The target is a ricin B lectin domain-containing protein from Bacteroidales.

Target sequence: MDKSKVNFSKPMLIQSVAFKDVFLRMDGKGISTTCGAGAGKVNCQRSMAPTGAFKVQKQTDGTFTIESSKYPGVFLRMDGNGIHAFAGSGSGRVNCQFGASAWERFKLHEQSDGSYTIESAAFPNVFLRMDGNNPSRKEEDFGTVNCQYGAGAYEKFYLQNMPEIQNVKDMFNKITK

Starting minibinder: MEIYYDKKSGEAKFKDENGLLIIIPMSYEEIEDIFKELAKEHNAEFEIKKFKDGDALFILRKK

Here is the predicted structure of the unmutated complex.
């Protein structure tokens, strides 16, 4: 697979490497002002849907912000305070913030297999963690997202562009043949 | 094959060949246009089942 084809100027999905068809989900409904502790909900979904579509934007300092495409101005927020060691079920808190400050900035690290790890810029060695072992079994609430010290299997992601209207016809042409 | 149109959200909802749910913002008219093109290209017919709330189910049927 040609991993160099991801287009950072278009919205993308953030897919778990460890859990097939599990995508990062952000519910930023009603978020229009800054909240000190953050707001909203960040979890997983088993769908390619607008709640999982993000603008991943490189900043002048080389870090990235991860903004919801569905909820403009709402950014992924990672609170890695107090995280100094590996925890089996992860730790910390991942939610949303209106606007981007220190806790909404990330370092993206491309791996040799084409996946990425997503490290907090504010909390060194603290990585986004996605656990698709989901007790609820709802497609739109299919797991938990938190932090991990260091990057293992649950901290790896594939980046891919969100399907657009022009792609839908192509998808169906393959099926109809 | 099928696309469900959700009027409230303005979205097309469908499953790919592997059963993965895909949801894309699309108008009723955009979905209809795609189905007209698919029907022509594959010499097929399509059906639209309309519901009371404005939702619709688009179905492509081979002949």
């Amino acid at each position: 697979m040609d991993k160099s084809k991801v287009n950072f100027s278009k919205p993308m999905l953030i897919q778990s490497v460890a859990f097939k068809d599990v995508f990062l989900r952000m519910d930023g409904k009603g978020i229009s002002t800054t909240c000190g502790a953050g707001a909203g909900k960040v979890n997983c979904q088993r769908s390619m849907a607008p709640t999982g579509a993000f603008k991943v934007q490189k900043q002048t300092d080389g870090t990235f912000t991860i903004e919801s495409s569905k909820y403009p101005g709402v950014f992924l927020r990672m609170d890695g305070n107090g995280i100094h060691a590996f925890a089996g079920s992860g730790s910390g808190r991942v939610n949303c913030q209106f606007g981007a400050s220190a806790w909404e900035r990330f370092k993206l690290h491309e791996q040799s297999d084409g996946s990425y790890t997503i490290e907090s810029a504010a909390f060194p060695n603290v990585f986004l963690r996605m656990d698709g072992n989901n007790p609820s079994r709802k497609e739109e609430d299919f797991g938990t997202v938190n932090c991990q010290y260091g990057a293992g299997a649950y901290e790896k992601f594939y980046l891919q562009n969100m399907p657009e209207i022009q792609n839908v016809k192509d998808m169906f042409n393959k099926i109809t043949k | 094959m099928e696309i469900y149109y959700d009027k409230k959200s303005g979205e097309a909802k469908f499953k790919d060949e592997n059963g993965l749910l895909i949801i894309i913002p699309m108008s009723y008219e955009e979905i209809e246009d795609i189905f007209k093109e698919l029907a022509k290209e594959h010499n097929a017919e399509f059906e639209i089942k309309k519901f009371k709330d404005g939702d619709a189910l688009f179905i492509l049927r081979k002949k």

All structures and binding effects described here are computational predictions, not measurements.

The first step makes the binder substitutions L20V+L60D. L20, in the third strand, rests against target D21, F23 and M48, while L60, in the fifth, only grazes target T176. Under L20V+L60D, the predicted affinity moves downward, so the starting design remains the incumbent. V20 no longer reaches target F23, and D60 makes no lasting contact. Valine may be too short here, though the new charge could also contribute.

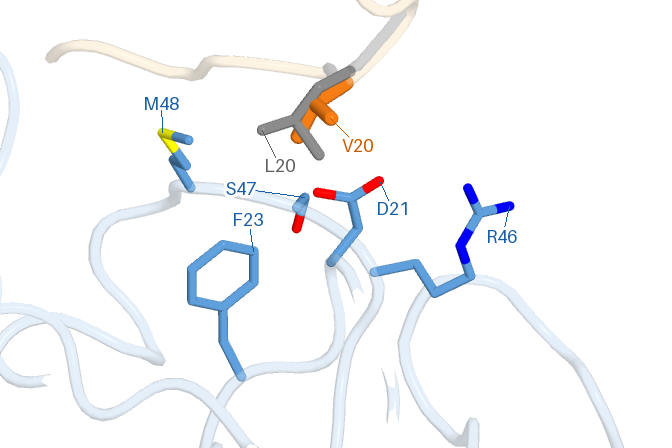
L20V is shown near target D21, F23 and M48, with the old side chain gray, the new one orange and target residues blue. These views use one predicted model apiece and draw its polar contacts as dashes; the description keeps to bonds found in a majority of the models.

Step 2 is L21P+H42N. Binder L21 touches target S47 and forms a backbone hydrogen bond with M48; H42, in the first helix, hydrogen-bonds to target N173 and leans on T176. What the pair does to predicted binding is leave it about as is, and neither substitution is kept. P21 adds target E139, and N42 gives up T176. Both hydrogen bonds survive, which may explain the tolerance.

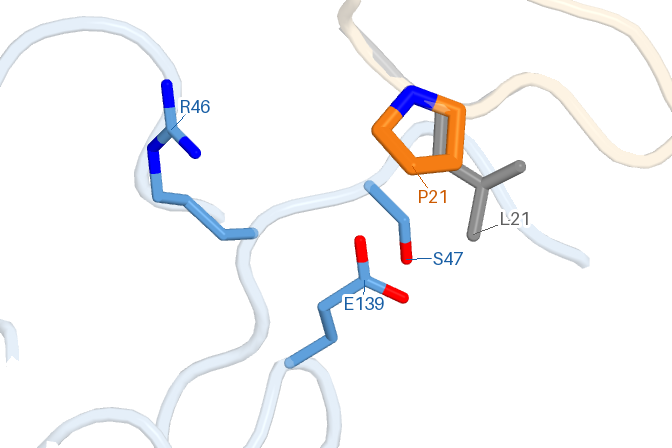
L21P is shown with target R46, S47 and E139.

Step 3 combines F14I+L20N. Binder F14, in the second strand, lies against V168, M171 and F172 of a target helix, and L20 spans target D21, F23 and M48. This pair is best thought of as a large downgrade to predicted binding. I14 retains only target V168, and N20 only M48, suggesting that two separate patches lose hydrophobic cover at once.

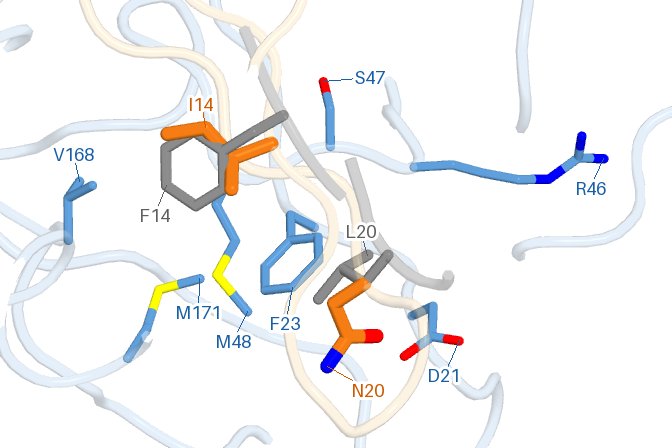
L20N and F14I are shown with target D21, F23, M48, V168 and M171.

Step 4, F35L+H42N, alters the binder's first helix, where F35 meets target F172 and H42 meets N173 and T176. Predicted affinity for the variant stays about the same, and the incumbent stands. L35 still reaches target F172, whereas N42 merely brushes N173 and K177. Neither the ring at 35 nor the hydrogen bond at 42 appears essential.

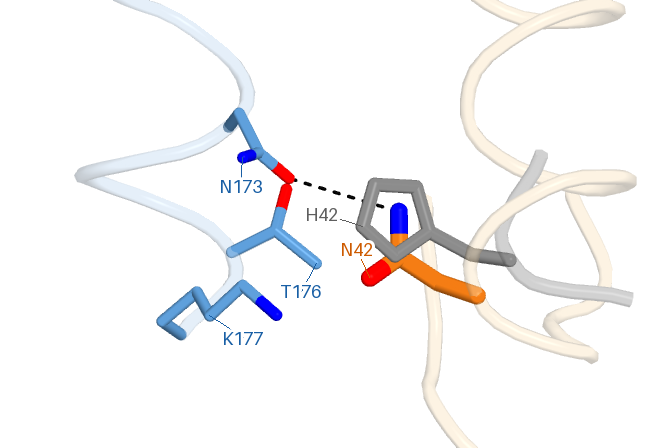
H42N is shown with target N173, T176 and K177.

Step 5 introduces I3V+I24F. Binder I3, in the first strand, touches target F172, and I24, in the third, touches P163. Under these substitutions, the computed affinity moves upward, and the variant becomes the incumbent. V3 preserves its contact, while F24 now lies along target E164, I165 and V168, and binder F14 gains target I175. The broad ring plausibly covers the start of the target helix better, although its effect cannot be separated from that of I3V.

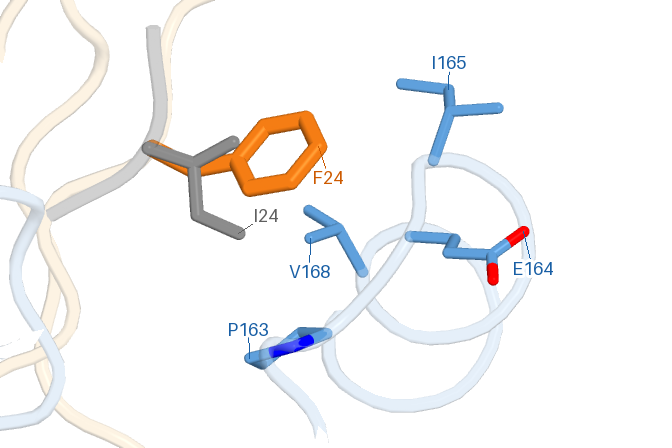
I24F is shown with target P163, E164, I165 and V168.

Step 6 tries E17K+F24M. Binder E17, in a loop, sits against target K174, and F24 covers E164, I165 and V168. What this does to modelled binding is weaken it. K17 only skims target I175, while M24 keeps the ring's partners. Lysine may be unwelcome near the positive K174, and flexible methionine may fit the same surface less snugly than phenylalanine.

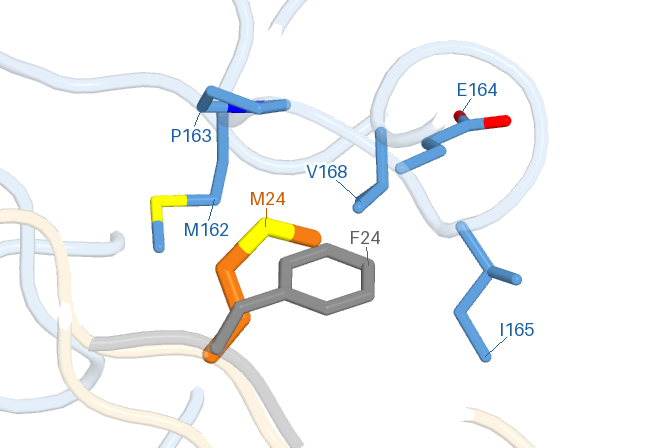
F24M is shown with target E164, I165 and V168.

Step 7 is E17M+L60V. In the incumbent, binder E17 contacts target K174 and L60 contacts T176. The pair amounts to an upgrade in predicted binding, and both substitutions are carried forward into a new incumbent. M17 reaches target K174 and I175, V60 largely withdraws from T176, and binder F35 regains target F172. Methionine probably suits the hydrocarbon stem of the lysine and the isoleucine beside it, but the smaller V60 may share the credit.

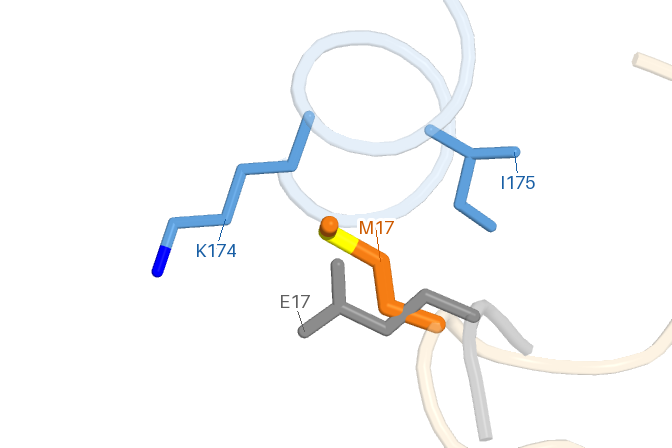
E17M is shown with target K174 and I175.

Step 8 pairs E11K+L38M. Binder E11, in the second strand, lies at the fringe of target P50 and K70; helical L38 presses on target F172 and N173. Predicted affinity for this variant goes down sharply. M38 keeps both partners, but K11 brings a positive charge close to target K70. Repulsion is a reasonable inference, though an altered fit at 38 cannot be excluded.

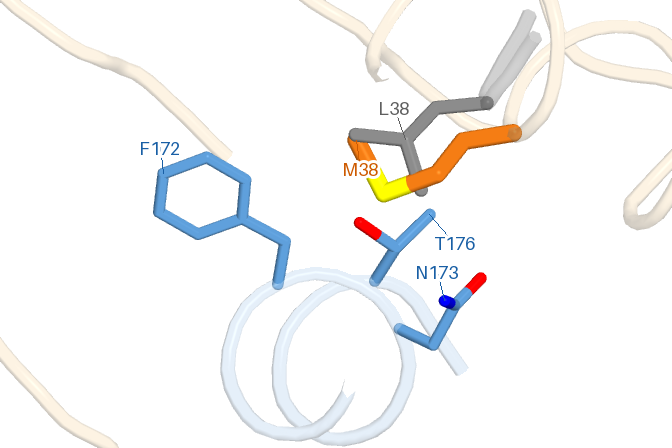
L38M is shown with target F172, N173 and T176.

Step 9 makes V3I+M17F, where binder V3 touches target F172 and M17 spans K174 and I175. Under this pair, the expected affinity moves far downward. I3 still meets target F172, but binder F35 loses it, and F17 finds no stable partner. Hydrophobicity alone seems insufficient at 17, where a rigid ring may be unable to follow methionine's path.

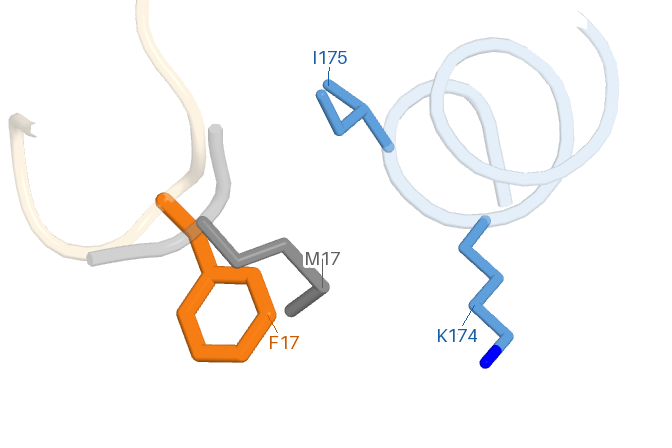
M17F is shown with target K174 and I175.

Step 10 is F14S+F24E. Binder F14 covers target V168, M171, F172 and I175, and F24 covers E164, I165 and V168. What the pair does to predicted binding is weaken it severely. The binder can no longer be placed with confidence, so new contacts cannot be read. Exchanging both rings for polar groups presumably strips away much of the nonpolar surface facing the target helix.

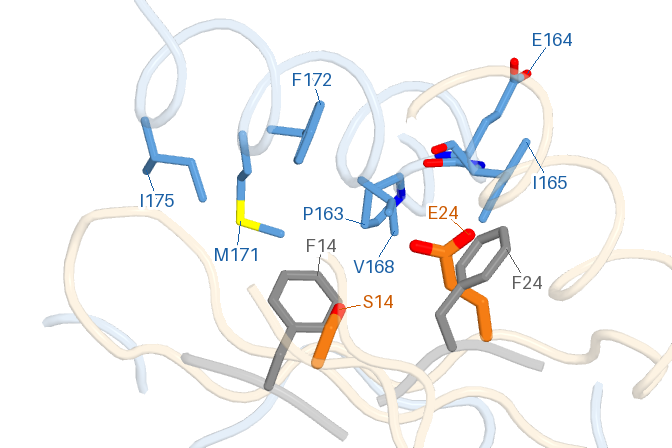
F24E and F14S are shown with target E164, I165, V168, M171, F172 and I175.

Step 11 introduces D16N+P25D. Binder D16, in the second strand, scarcely reaches target I175, while P25, in the third, rests on target P50. These substitutions count as a large downgrade to predicted binding. Again no reliable pose emerges. Aspartate may be a poor replacement for a nonpolar ring that also constrains the backbone, but D16N could equally be involved.

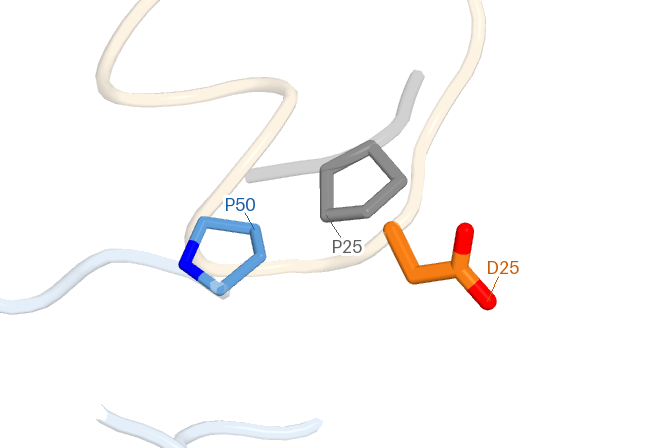
P25D is shown near target P50, with the variant laid onto the earlier design's pose.

Step 12 combines L21M+F35Y. Binder L21 touches target S47 and E139 and bonds to the M48 backbone, and F35 abuts target F172. Predicted affinity for the variant drops steeply. M21 loses target E139, Y35 keeps F172, and binder I22 parts from target M171. These modest changes do not explain so large a fall, although the added hydroxyl may be hard to accommodate in nonpolar surroundings.

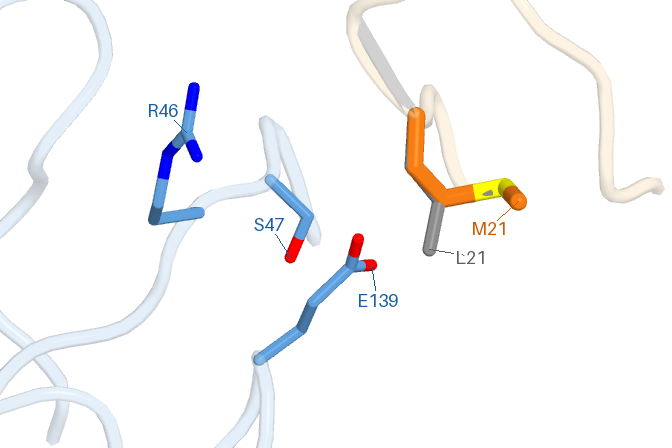
L21M is shown with target R46, S47 and E139.

Step 13, F14I+K15D, alters neighbours in the binder's second strand. F14 engages target V168, M171, F172 and I175, whereas K15 has only a glancing contact with I175. Under the pair, the modelled affinity moves far downward. I14 again holds only target V168, and D15 grazes M171. Binder V3 and M17 also lose contacts, suggesting that the ring helps seat the surrounding side chains.

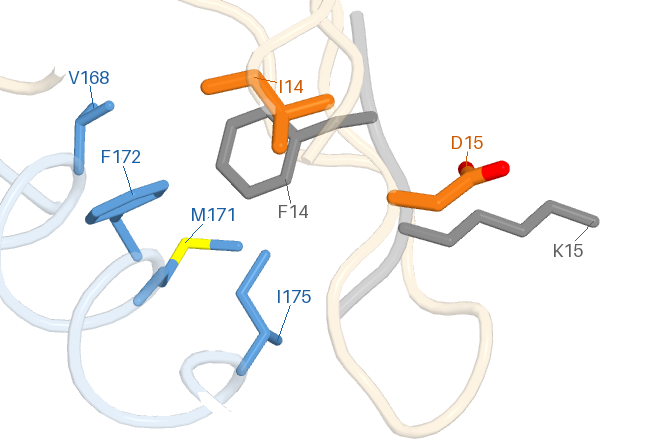
F14I and K15D are shown with target V168, M171, F172 and I175.

Step 14 tries F14W+I23Y. Binder F14 has the same helical partners, while I23 lies on target A49 and P50 and forms a backbone hydrogen bond with M48. What this does to computed binding is weaken it. W14 keeps target V168 and F172 but loses M171 and I175. Y23 preserves the backbone bond, trades target P50 for S47 and hydrogen-bonds to E139. The new bond apparently fails to repay the lost nonpolar contact.

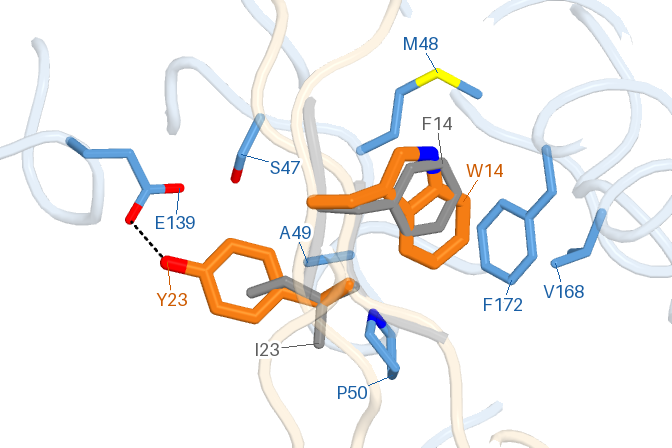
I23Y and F14W are shown with target S47, M48, A49, P50, E139, V168 and F172.

Step 15 is V3M+L38I. Both original binder residues touch target F172, and L38 also meets N173. The combination is a major downgrade to predicted binding. M3 shifts to target V168, I38 exchanges N173 for K169, and binder F14 loses target V168 and F172. A longer chain at 3 and different branching at 38 may together displace the target helix.

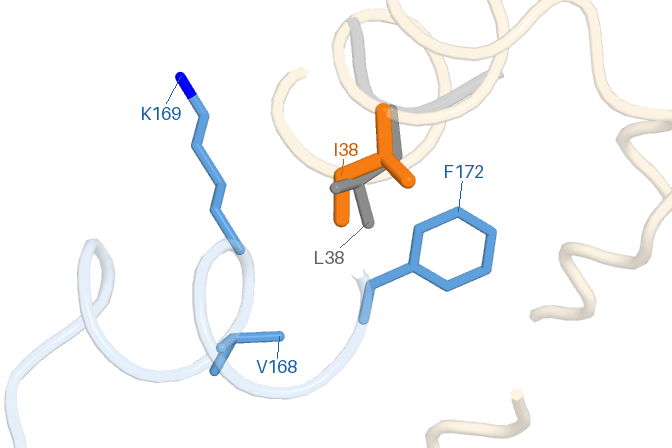
L38I is shown with target V168, K169 and F172, with the old binder laid onto the new pose.

Step 16 makes F14Y+K62M. Binder F14 sits among target V168, M171, F172 and I175, and K62, near the binder's end, touches target K177. Predicted affinity for this variant goes down markedly. Y14 retains only target M171, and M62 moves to T176. The site around 14 probably has little room, and no good partner, for a hydroxyl.

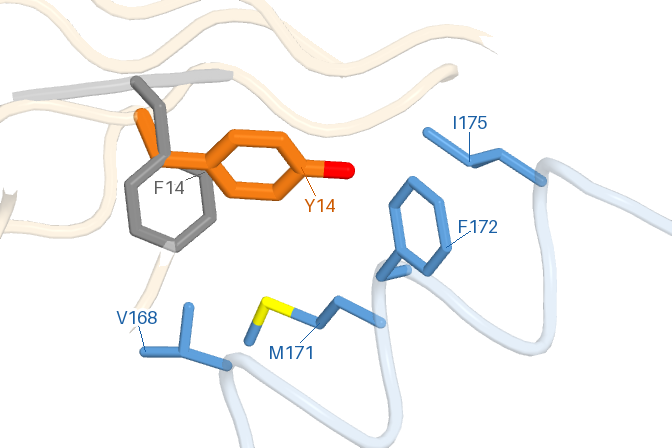
F14Y is shown with target V168, M171, F172 and I175.

Step 17 pairs L21S+F24M. Binder L21 contacts target S47, M48 and E139, and F24 contacts E164, I165 and V168. Under these substitutions, the predicted affinity moves downward. S21 keeps the backbone bond and hydrogen-bonds to target E139 but leaves S47, while M24 touches only V168. As in step 6, losing the ring is a likely cost, and a bond to E139 again brings no net gain.

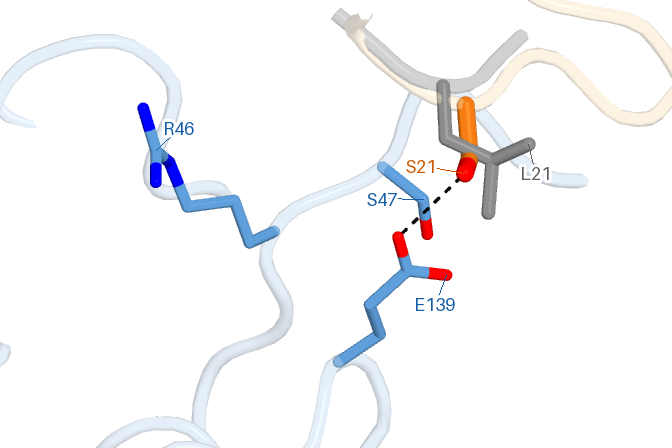
L21S is shown with target R46, S47 and E139.

Step 18, F24I+V60L, restores two starting residues. Binder F24 lies along target E164, I165 and V168, and V60 hardly meets T176. What the reversion does to modelled binding is weaken it. I24 touches target P163 and V168, and L60 returns to T176. Since V3 and M17 are still present, at least one of F24 and V60 evidently contributes, with the ring's wider coverage the likelier cause.

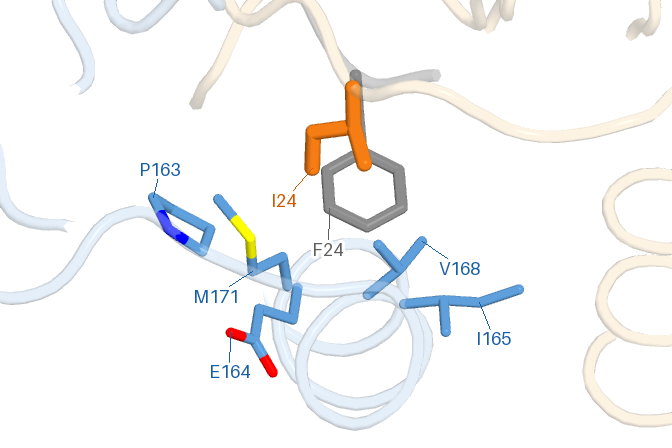
F24I is shown with target P163, E164, I165 and V168.

Step 19 is F14W+I34F. Binder F14 covers target V168, M171, F172 and I175, and I34, in the first helix, meets K169 and F172. This pair represents a large downgrade to predicted binding. W14 keeps only target V168 and M171, while F34 touches I165, V168 and K169. Both positions lose target F172, as does binder V3, so the extra bulk may push that residue out of its seat.

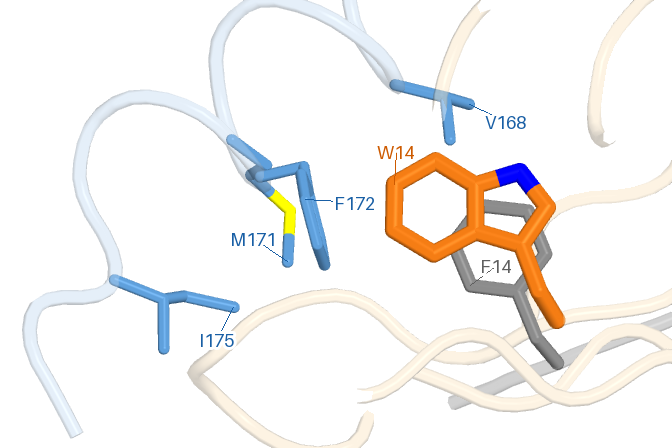
F14W is shown with target V168, M171, F172 and I175.

The best design overall is the incumbent from step 7, which carries I3V+E17M+I24F+L60V. It is predicted to bind better than the start, with a confidently modelled interface.

Final sequence: MEVYYDKKSGEAKFKDMNGLLIIFPMSYEEIEDIFKELAKEHNAEFEIKKFKDGDALFIVRKK

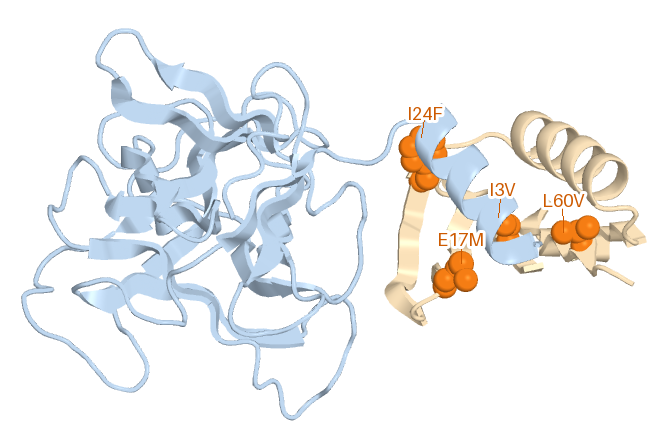
The final complex is shown with the target pale blue, the binder pale orange and the side chains that differ from the start as orange spheres.

The predictions favor a closely fitted hydrophobic surface against the target helix from I165 to T176, although each preference is inferred from paired substitutions. Binder F14 is central, and every variant replacing it fares worse, whether the newcomer is smaller, larger or more polar. Binder M1, V3, I34, F35 and L38 join it around target F172, with leucine tolerated at 35. Phenylalanine is favored at binder 24, against target E164, I165 and V168, and flexible methionine at 17, against K174 and I175. Valine suffices at 60, and position 42 accepts asparagine.

On the neighbouring target loop, the predictions favor backbone hydrogen bonds from binder 21 and 23 to target M48, flanked by binder L20 reaching target F23 and binder P25 resting on target P50. They disfavor shorter or polar side chains at binder 20, added bulk around target F172, positive charges near target K70 or K174, and giving up nonpolar contact for a hydrogen bond to target E139.